Scientist: The target is an HTH lysR-type domain-containing protein from Pseudomonadota, possibly just one domain of it: MDKVAALRAFVAVAEAGGFSSAARRLEMAASSVVRSVDSLEESLGTVLFNRTTRQVTLSEAGATYYSRTKKLLEDLADADDLDRAQAT

The starting antibody Fv, numbered sequentially along each chain, is: VH: EVQLVESGGGLVQPGGSLRLSCAASGFNFSGHDMNWVRQAPGKGLEWVSYIDSVLRVIYYADSVKGRFTISRDNAKNSLYLQMNSLRAEDTAVYYCARESTVSPDSKLYLLFDYWGQGTLVTVSS VL: DIVMTQSPLSLPVTPGEPASISCRSSQSLLNEFGNSALDWYLQKPGQSPQLLIYLVSNRFSGVPDRFSGSGSGTDFTLKISRVEAEDVGVYYCMQSLEQKTFGQGTRLEIK

Predicted structure:
């Protein structure tokens, strides 16, 4: 499992309010977004989304994980931005 | 307190370029998705561009695609809009707007909670 | 693009009377979380837009309870139970299901 890609998919689903919307936002196939989130939930041993035939909602664990993983992805993006270290 | 201050507007000839800046303060800028929205004189609001905070996702309205480039510098708490090949119809006040997360009844949602005061771009010969 | 259509475009109102603004989308705004991604903004004269209502019916912090929103799917309504002078401005609906699009605006004026 590509953990960073799975975290990005999870954050996108949470923010866009759905798997289809996240897929469009990430320019990925919807099945790939679903598989990435499924793999993440399996790896963690917990559900991040409560899924019914009509609705998807963020679980309590999912809400906590969203806050923590959003921060992790922010820090990763900051680490990747080497150009600002040269501005001073 | 949350502040967004746009700058860089002015008068430019058609075909010219301008770079807008939006300086953010009073919040964790790097954790928020950002947008540019414009308003032509006497007209309604038009969304222009979106940049995600962490997912490396960027969108443009069709009317500006290929001519405008949105970017951000999280270390400087700044959002930018590089506008090239400007046209008369790009004349507008340009606002930066912050997206924030709310969770009514445990349902995550993103909304525009703060807007800057805008900067005027005039494209005229 | 999802087209947002407001009516009326001009709304003169006597102070103390109710006002109602309609917004219709060209397709359903319902997301997979069961929310309709429809927000309302007010732009007072000379000011930047400000958020009033999000997710159809939730008042943003500091918004008076005389403002209420309703609707589902493609048809949405903003109501002001008693219009006050400070409510003058242009009201916009916006969808955020896809790339954001605004309605044309409804200008509310005191007559």
């Amino acid at each position: 499992m590509d953990k960073v890609a799975a975290l990005r998919a999870f954050v996108a689903v949470a923010e866009a309010g759905g798997f289809s919307s996240a897929a469009r936002r990430l320019e990925m196939a919807a099945s790939s977004v679903v598989r990435s989130v499924d793999s993440l939930e399996e790896s963690l041993g917990t559900v991040l989304f409560n899924r019914t035939t009509r609705q998807v909602t963020l679980s309590e664990a999912g809400a906590t994980y969203y806050s923590r993983t959003k921060k992790l992805l922010e820090d990763l993006a900051d680490a990747d931005d080497l150009d600002r270290a040269q501005a001073t | 307190e949350v502040q967004l201050v746009e700058s860089g507007g002015g008068l430019v000839q058609p075909g010219g370029s301008l770079r807008l800046s939006c300086a953010a303060s009073g919040f964790n800028f790097s954790g928020h998705d950002m947008n540019w929205v414009r308003q032509a004189p006497g007209k309604g609001l038009e969304w222009v561009s979106y940049i995600d905070s962490v997912l490396r996702v960027i969108y443009y309205a069709d009317s500006v695609k290929g001519r405008f480039t949105i970017s951000r510098d999280n270390a400087k708490n700044s959002l930018y809009l590089q506008m090239n090949s400007l046209r008369a119809e790009d004349t507008a006040v340009y606002y930066c707007a912050r997206e924030s997360t709310v969770s009514p009844d445990s349902k995550l949602y993103l909304l525009f909670d703060y807007w800057g005061q805008g900067t005027l771009v005039t494209v005229s010969s | 693009d999802i087209v947002m259509t407001q009516s009326p475009l001009s709304l003169p109102v006597t102070p103390g009377e109710p006002a109602s603004i309609s917004c219709r989308s060209s397709q359903s705004l319902l997301n997979e979380f069961g929310n309709s991604a429809l927000d309302w903004y007010l732009q007072k004269p000379g000011q930047s837009p400000q958020l009033l209502i999000y997710l159809v019916s939730n008042r943003f912090s500091g918004v008076p309870d005389r403002f209420s929103g309703s609707g589902s799917g493609t048809d949405f309504t903003l109501k002001i139970s008693r219009v006050e002078a400070e409510d003058v401005g242009v009201y916009y609906c916006m969808q955020s299901l896809e790339q954001k699009t605004f309605g044309q605006g409804t200008r509310l004026e005191i007559k």

Colleague: Every structure and binding outcome here is a prediction from a modelled complex, with nothing measured.

Scientist: True or false: the heavy-chain variant H:p.Ser30Arg binds less tightly than the starting design.

Colleague: False; it is predicted to bind far more tightly, and becomes the parent for further mutations. In CDR-H1, H:Ser30 hydrogen-bonds to target Glu74. Arginine forms salt bridges with target Glu74, Asp75 and Asp78. A long, positive side chain suits this acidic helix face, apparently enough to outweigh repulsion from nearby target Lys71.

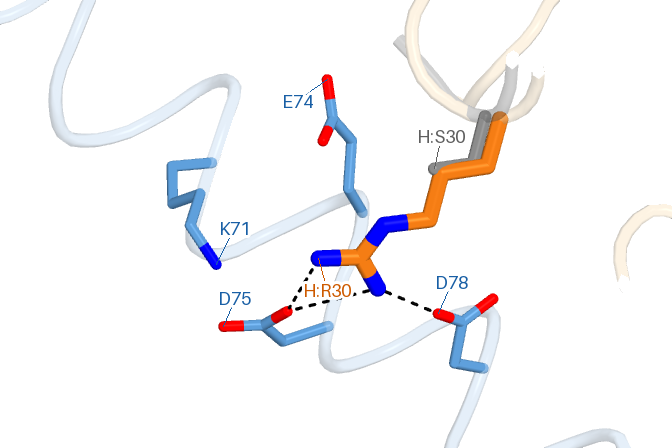
H:p.Ser30Arg beside target Lys71, Glu74, Asp75 and Asp78, with the old side chain gray, the new one orange and target residues blue. Each close-up shows one of several predicted models, with close polar atoms joined by dashes; the text counts only contacts that most of the models share.

Scientist: Would the light-chain mutation L:p.Asn31Arg make the binder better?

Colleague: Probably, yes; predicted binding improves, so it carries forward. Both side chains at this CDR-L1 position rest against target Gly17, while H:Leu108 gains a contact with target Leu58. The local contacts don't explain the gain.

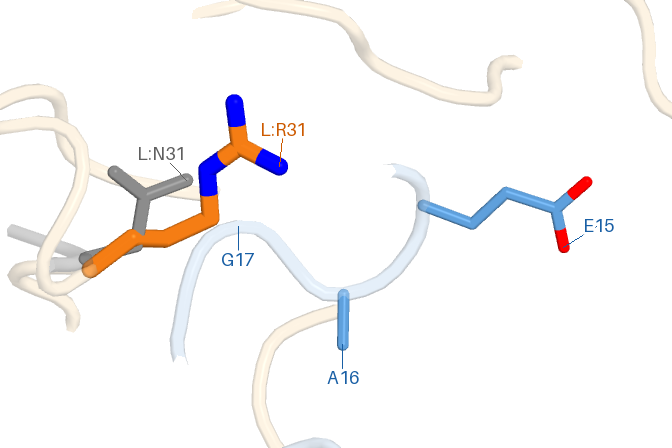
L:p.Asn31Arg with target Glu15, Ala16 and Gly17.

Scientist: What's the effect of H:p.Val54Trp + L:p.Phe33Leu on binding?

Colleague: Strongly negative in the prediction, so the parent stays. In CDR-H2, H:Val54 sits against target Lys70, Leu73 and Glu74. L:Phe33 covers target Ala14, Gly17, Phe49, Val56 and Thr57. The variant has no reliable modelled placement. Tryptophan may be too bulky, or leucine too small to replace the ring, but I can't separate the two.

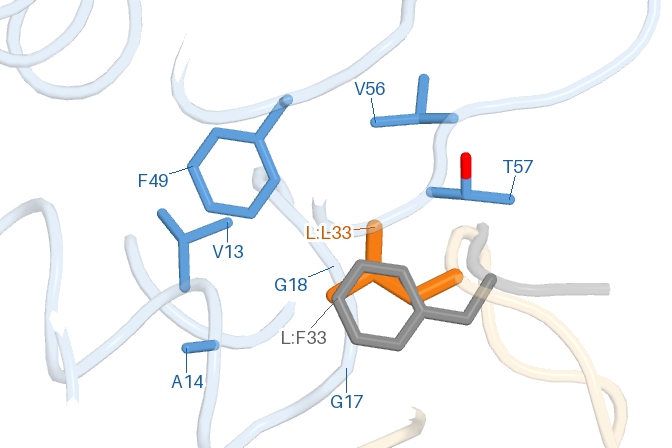
L:p.Phe33Leu with target Val13, Ala14, Gly17, Gly18, Phe49, Val56 and Thr57.

Scientist: Summarise the binding consequence of H:p.Arg30Ser + H:p.Arg56Ile.

Colleague: Greatly reduced predicted binding, and neither is kept. Where this variant docks is uncertain. Serine cannot make the three salt bridges of H:Arg30, whereas H:Arg56 only grazes target Ala77. The earlier gain from H:Arg30 makes its removal a likely cause, though the other mutation may contribute.

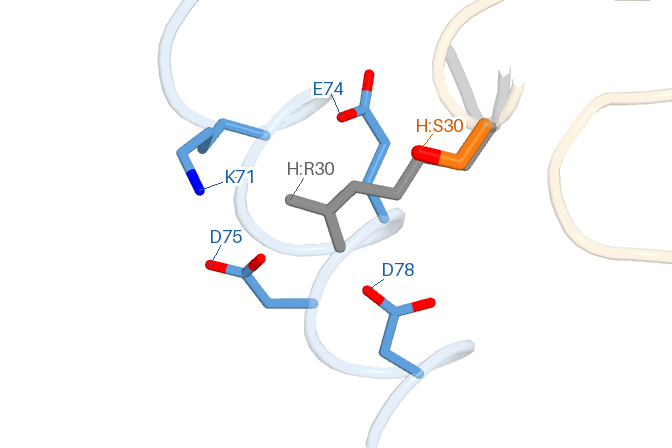
H:p.Arg30Ser laid onto the parent's pose, with target Lys71, Glu74, Asp75 and Asp78.

Scientist: True or false: L:p.Arg31Leu binds less tightly than the parent.

Colleague: True, far less tightly by prediction, so arginine stays. The parent's contact with target Gly17 gives way to a complex that cannot be modelled with confidence. Asparagine and arginine both support a defined interface, so this position may need a polar side chain.

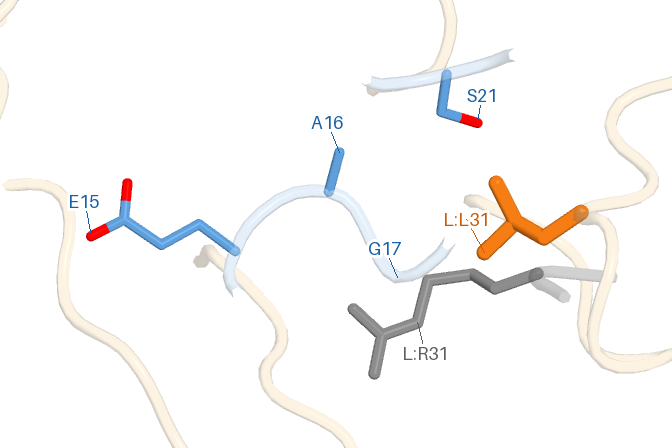
L:p.Arg31Leu with target Glu15, Ala16, Gly17 and Ser21.

Scientist: Would H:p.Leu108Phe make the binder better?

Colleague: Probably not; it looks worse and is dropped. From CDR-H3, leucine touches target Ala14, Glu15, Leu58 and Tyr66. Phenylalanine retains only Leu58 and Tyr66. Both side chains are hydrophobic, so shape is the likely issue: a flat ring seems to fit this spot less well than a branched chain.

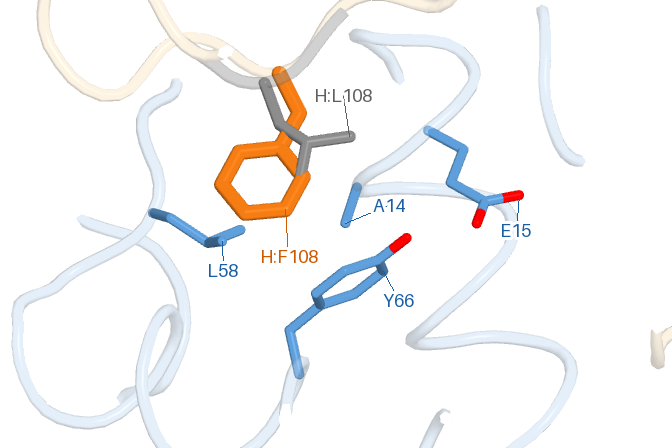
H:p.Leu108Phe with target Ala14, Glu15, Leu58 and Tyr66.

Scientist: How does H:p.Arg56Glu + H:p.Lys107Leu affect binding?

Colleague: Very negatively, as modelled, and the parent stands. H:Lys107 hydrogen-bonds to target Gln55 and lies against Thr57; leucine keeps only the latter contact. H:Glu56 brushes target Arg8 instead of Ala77, and L:Glu32 loses a backbone hydrogen bond to target Val56. The lost bonds could matter, as could removing two positive charges, but neither mutation is isolated.

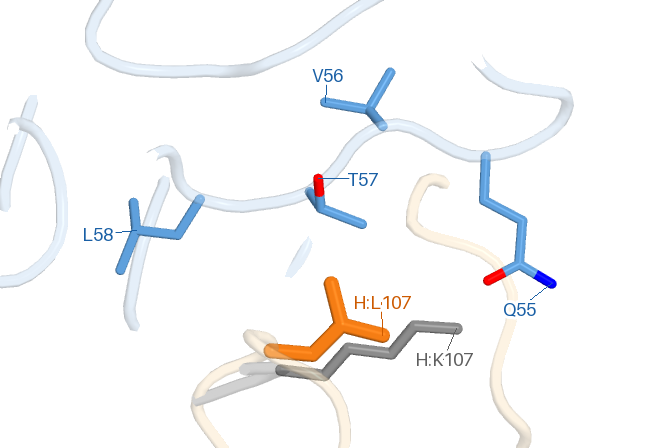
H:p.Lys107Leu with target Gln55, Val56, Thr57 and Leu58.

Scientist: Sum up what H:p.Leu55Phe + H:p.Lys107Arg does to binding.

Colleague: Enhanced binding is predicted, and both join the parent. Like leucine, H:Phe55 contacts target Arg8, Val11 and Ala12; it adds Leu26 but gives up a backbone hydrogen bond to Arg8. H:Arg107 keeps the bond to target Gln55 and extends its packing from Thr57 to Val56. An unfavorable approach of H:Asp52 to target Glu15 also disappears. Fuller packing plausibly helps, though the credit belongs to the pair.

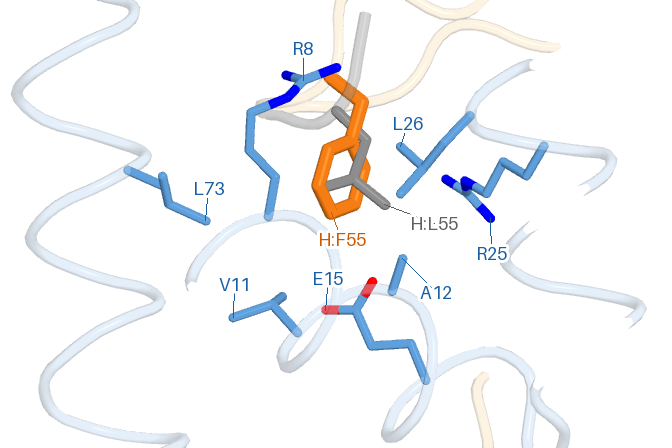
H:p.Leu55Phe with target Arg8, Val11, Ala12, Glu15, Arg25, Leu26 and Leu73.

Scientist: True or false: H:p.Val57Tyr weakens binding relative to this parent.

Colleague: True; it is predicted to be much weaker, so valine stays. Valine rests on target Arg25, while tyrosine contacts Leu26 instead. H:Phe55 loses target Ala12, and H:Arg30 loses its salt bridge to target Glu74. The larger ring seems to disturb contacts well beyond its own.

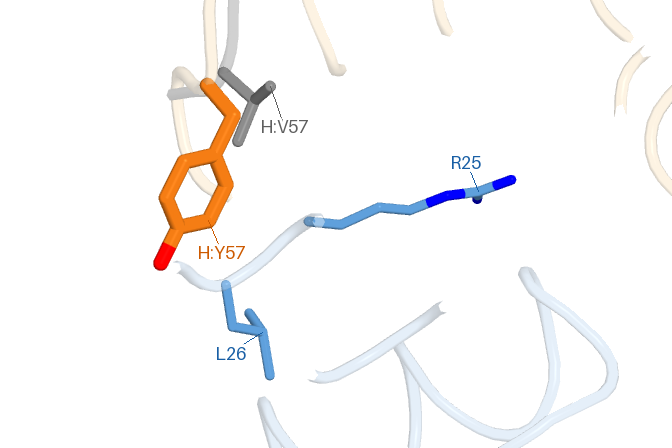
H:p.Val57Tyr with target Arg25 and Leu26.

Scientist: Would H:p.Asp52Tyr be an improvement?

Colleague: Probably not; it looks far worse and is set aside. In the parent, H:Asp52 forms a salt bridge with target Arg25. Tyrosine hydrogen-bonds to target Glu15 instead, and the binder shifts. H:Asp33 and H:Tyr50 also lose their bonds to target Arg25. One new hydrogen bond appears to be a poor exchange for that whole network.

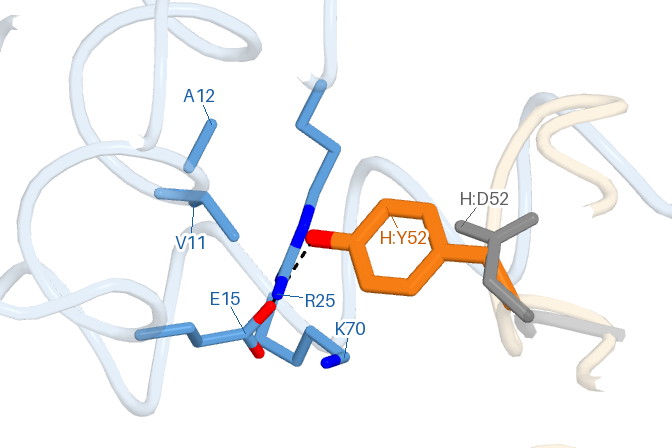
H:p.Asp52Tyr with target Val11, Ala12, Glu15, Arg25 and Lys70.

Scientist: In a word or two, what's the effect of H:p.Phe55Arg?

Colleague: Sharply negative, by prediction, so phenylalanine remains. Arginine abandons the patch of target Arg8, Val11, Ala12 and Leu26 for salt bridges with Asp78 and Asp81, close to the like-charged Arg84. H:Arg30 also loses its bridge to target Glu74. The new charge pairs apparently cannot replace the hydrophobic packing.

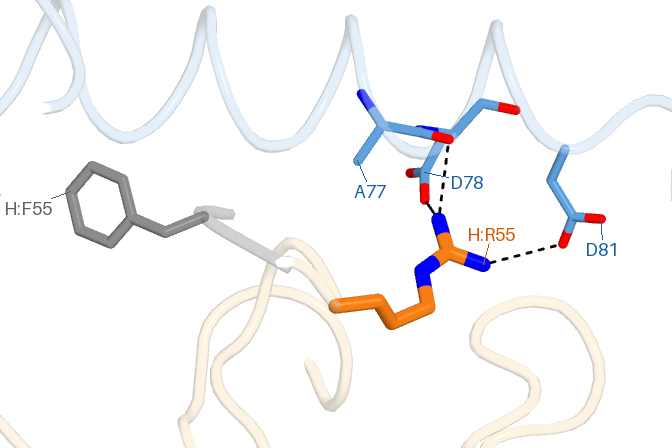
H:p.Phe55Arg with target Ala77, Asp78 and Asp81, the parent laid onto the new pose.

Scientist: Summarise the binding consequence of H:p.Val54Phe + H:p.Arg107Val.

Colleague: Much reduced in the model, and both are discarded. H:Phe54 adds target Val11 and Lys70 to valine's contacts with Leu73 and Glu74, but H:Arg30 loses its hold on that glutamate. H:Val107 cannot make the hydrogen bond to target Gln55 and hardly reaches Thr57. Either mutation could be responsible, although both variants with an aromatic at H:54 fare badly.

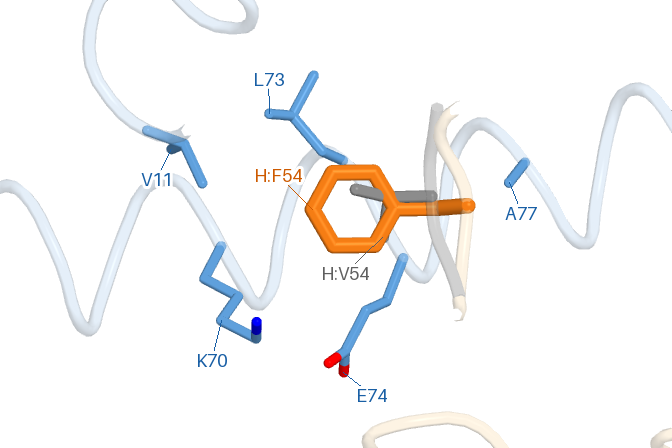
H:p.Val54Phe with target Val11, Lys70, Leu73, Glu74 and Ala77.

Scientist: True or false: H:p.Tyr59Asp binds less tightly than the parent.

Colleague: True, according to the prediction, so tyrosine stays. It only skims target Arg25, and aspartate finds no lasting contact despite its complementary charge. H:Asp33 and H:Tyr50 both lose their bonds to target Arg25, which suggests the tyrosine supports that network indirectly.

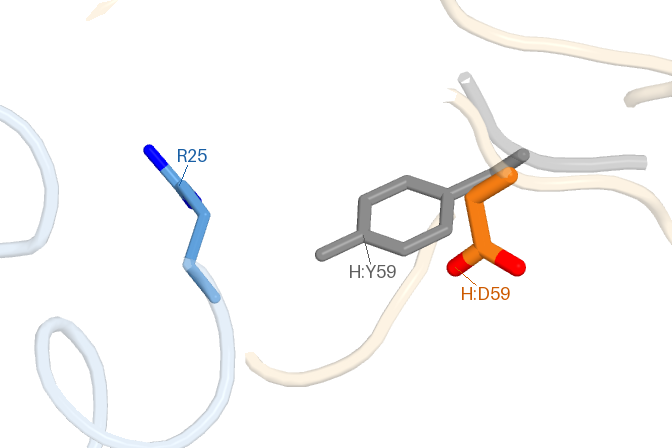
H:p.Tyr59Asp with target Arg25.

Scientist: Would H:p.Gly31Tyr + H:p.Tyr59Leu make the binder better?

Colleague: Probably not; it looks much worse, leaving the parent unchanged. H:Gly31 scarcely meets target Lys70 and Glu74. Tyrosine there hydrogen-bonds to target Lys71 and presses against Glu74, while H:Leu59 loses the faint contact with target Arg25. H:Arg30 loses its bridge to target Glu74, and H:Ser106 its backbone bond to target Leu58. H:Tyr31 may crowd out its neighbor, but the second mutation clouds that reading.

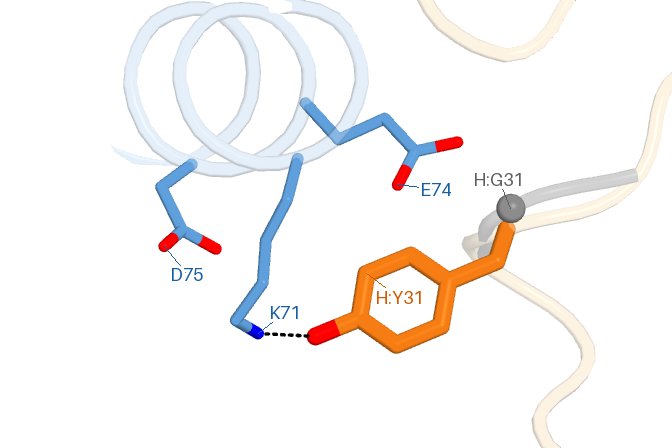
H:p.Gly31Tyr with target Lys71, Glu74 and Asp75.

Scientist: What's the effect of L:p.Glu98Pro on binding?

Colleague: Negative, as predicted, so glutamate is retained. This CDR-L3 residue forms a salt bridge with target Arg24, while proline makes no stable contact. Losing the charge pair is the simplest explanation, though proline may also constrain the loop.

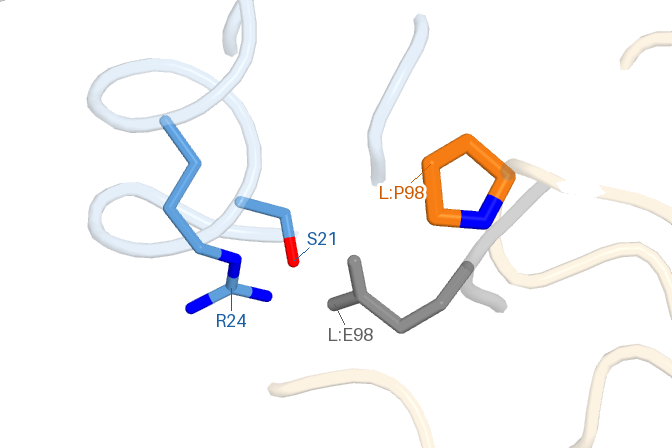
L:p.Glu98Pro with target Ser21 and Arg24.

Scientist: Give me the binding consequence of H:p.Phe55Asn + H:p.Arg107Lys.

Colleague: A large predicted reduction, and neither carries forward. Small, polar H:Asn55 loses all of phenylalanine's packing on target Arg8, Val11, Ala12 and Leu26. H:Lys107 keeps target Thr57 but loses Val56 and the bond to Gln55. Lysine serves in earlier parents, so I suspect the asparagine more, without being able to isolate it.

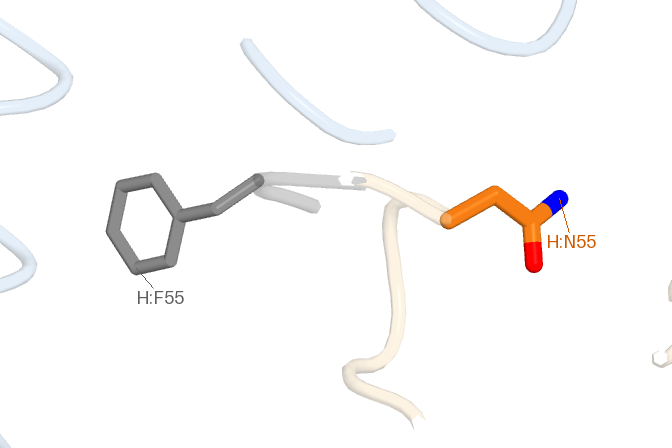
H:p.Phe55Asn, with the parent laid onto the new pose and no target residue close enough to draw.

Scientist: Which design comes out best overall?

Colleague: The one carrying H:p.Ser30Arg + H:p.Leu55Phe + H:p.Lys107Arg + L:p.Asn31Arg. It is predicted to bind far better than the start, with a confidently modelled interface.

Its sequence is: VH: EVQLVESGGGLVQPGGSLRLSCAASGFNFRGHDMNWVRQAPGKGLEWVSYIDSVFRVIYYADSVKGRFTISRDNAKNSLYLQMNSLRAEDTAVYYCARESTVSPDSRLYLLFDYWGQGTLVTVSS VL: DIVMTQSPLSLPVTPGEPASISCRSSQSLLREFGNSALDWYLQKPGQSPQLLIYLVSNRFSGVPDRFSGSGSGTDFTLKISRVEAEDVGVYYCMQSLEQKTFGQGTRLEIK

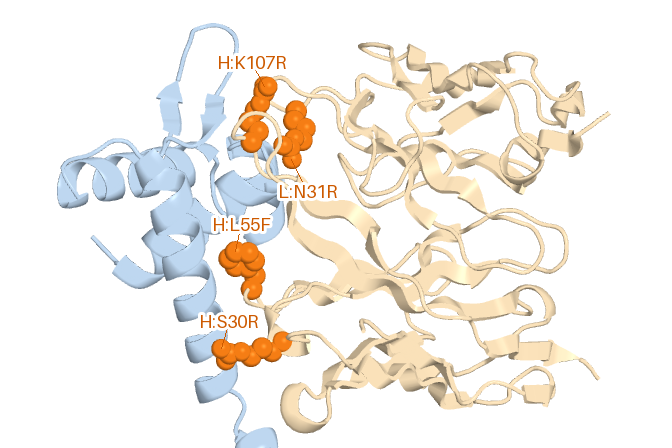
The whole final complex, with the target pale blue, the binder pale orange and side chains that differ from the start as orange spheres.

Scientist: So what does this target want from a binder?

Colleague: The predictions favor matched charges at three sites. H:Arg30 faces target Glu74, Asp75 and Asp78. H:Asp33 and H:Asp52, helped by H:Tyr50, hold target Arg25. L:Glu98 pairs with target Arg24.

They also favor well-fitted hydrophobic side chains: phenylalanine at H:55 against target Val11, Ala12 and Leu26, leucine at H:108 against target Ala14, Leu58 and Tyr66, and compact valines at H:54 and H:57. Long, basic H:Arg107 reaches target Gln55 and the strand beyond it. Around the target's Gly17 loop, the best model has polar L:Arg31, L:Glu32 hydrogen-bonding to the backbone, and the ring of L:Phe33 reaching target Phe49 and Val56.

The predictions argue against polar or charged residues at H:55, leucine at L:31, aromatics at H:52, H:57 or H:108, and replacing H:Tyr59. Extra bulk at H:31 or H:54 is also suspect, though it appears only in paired mutations. Above all, they disfavor new contacts that come at the cost of the bonds to target Glu74 or Arg25.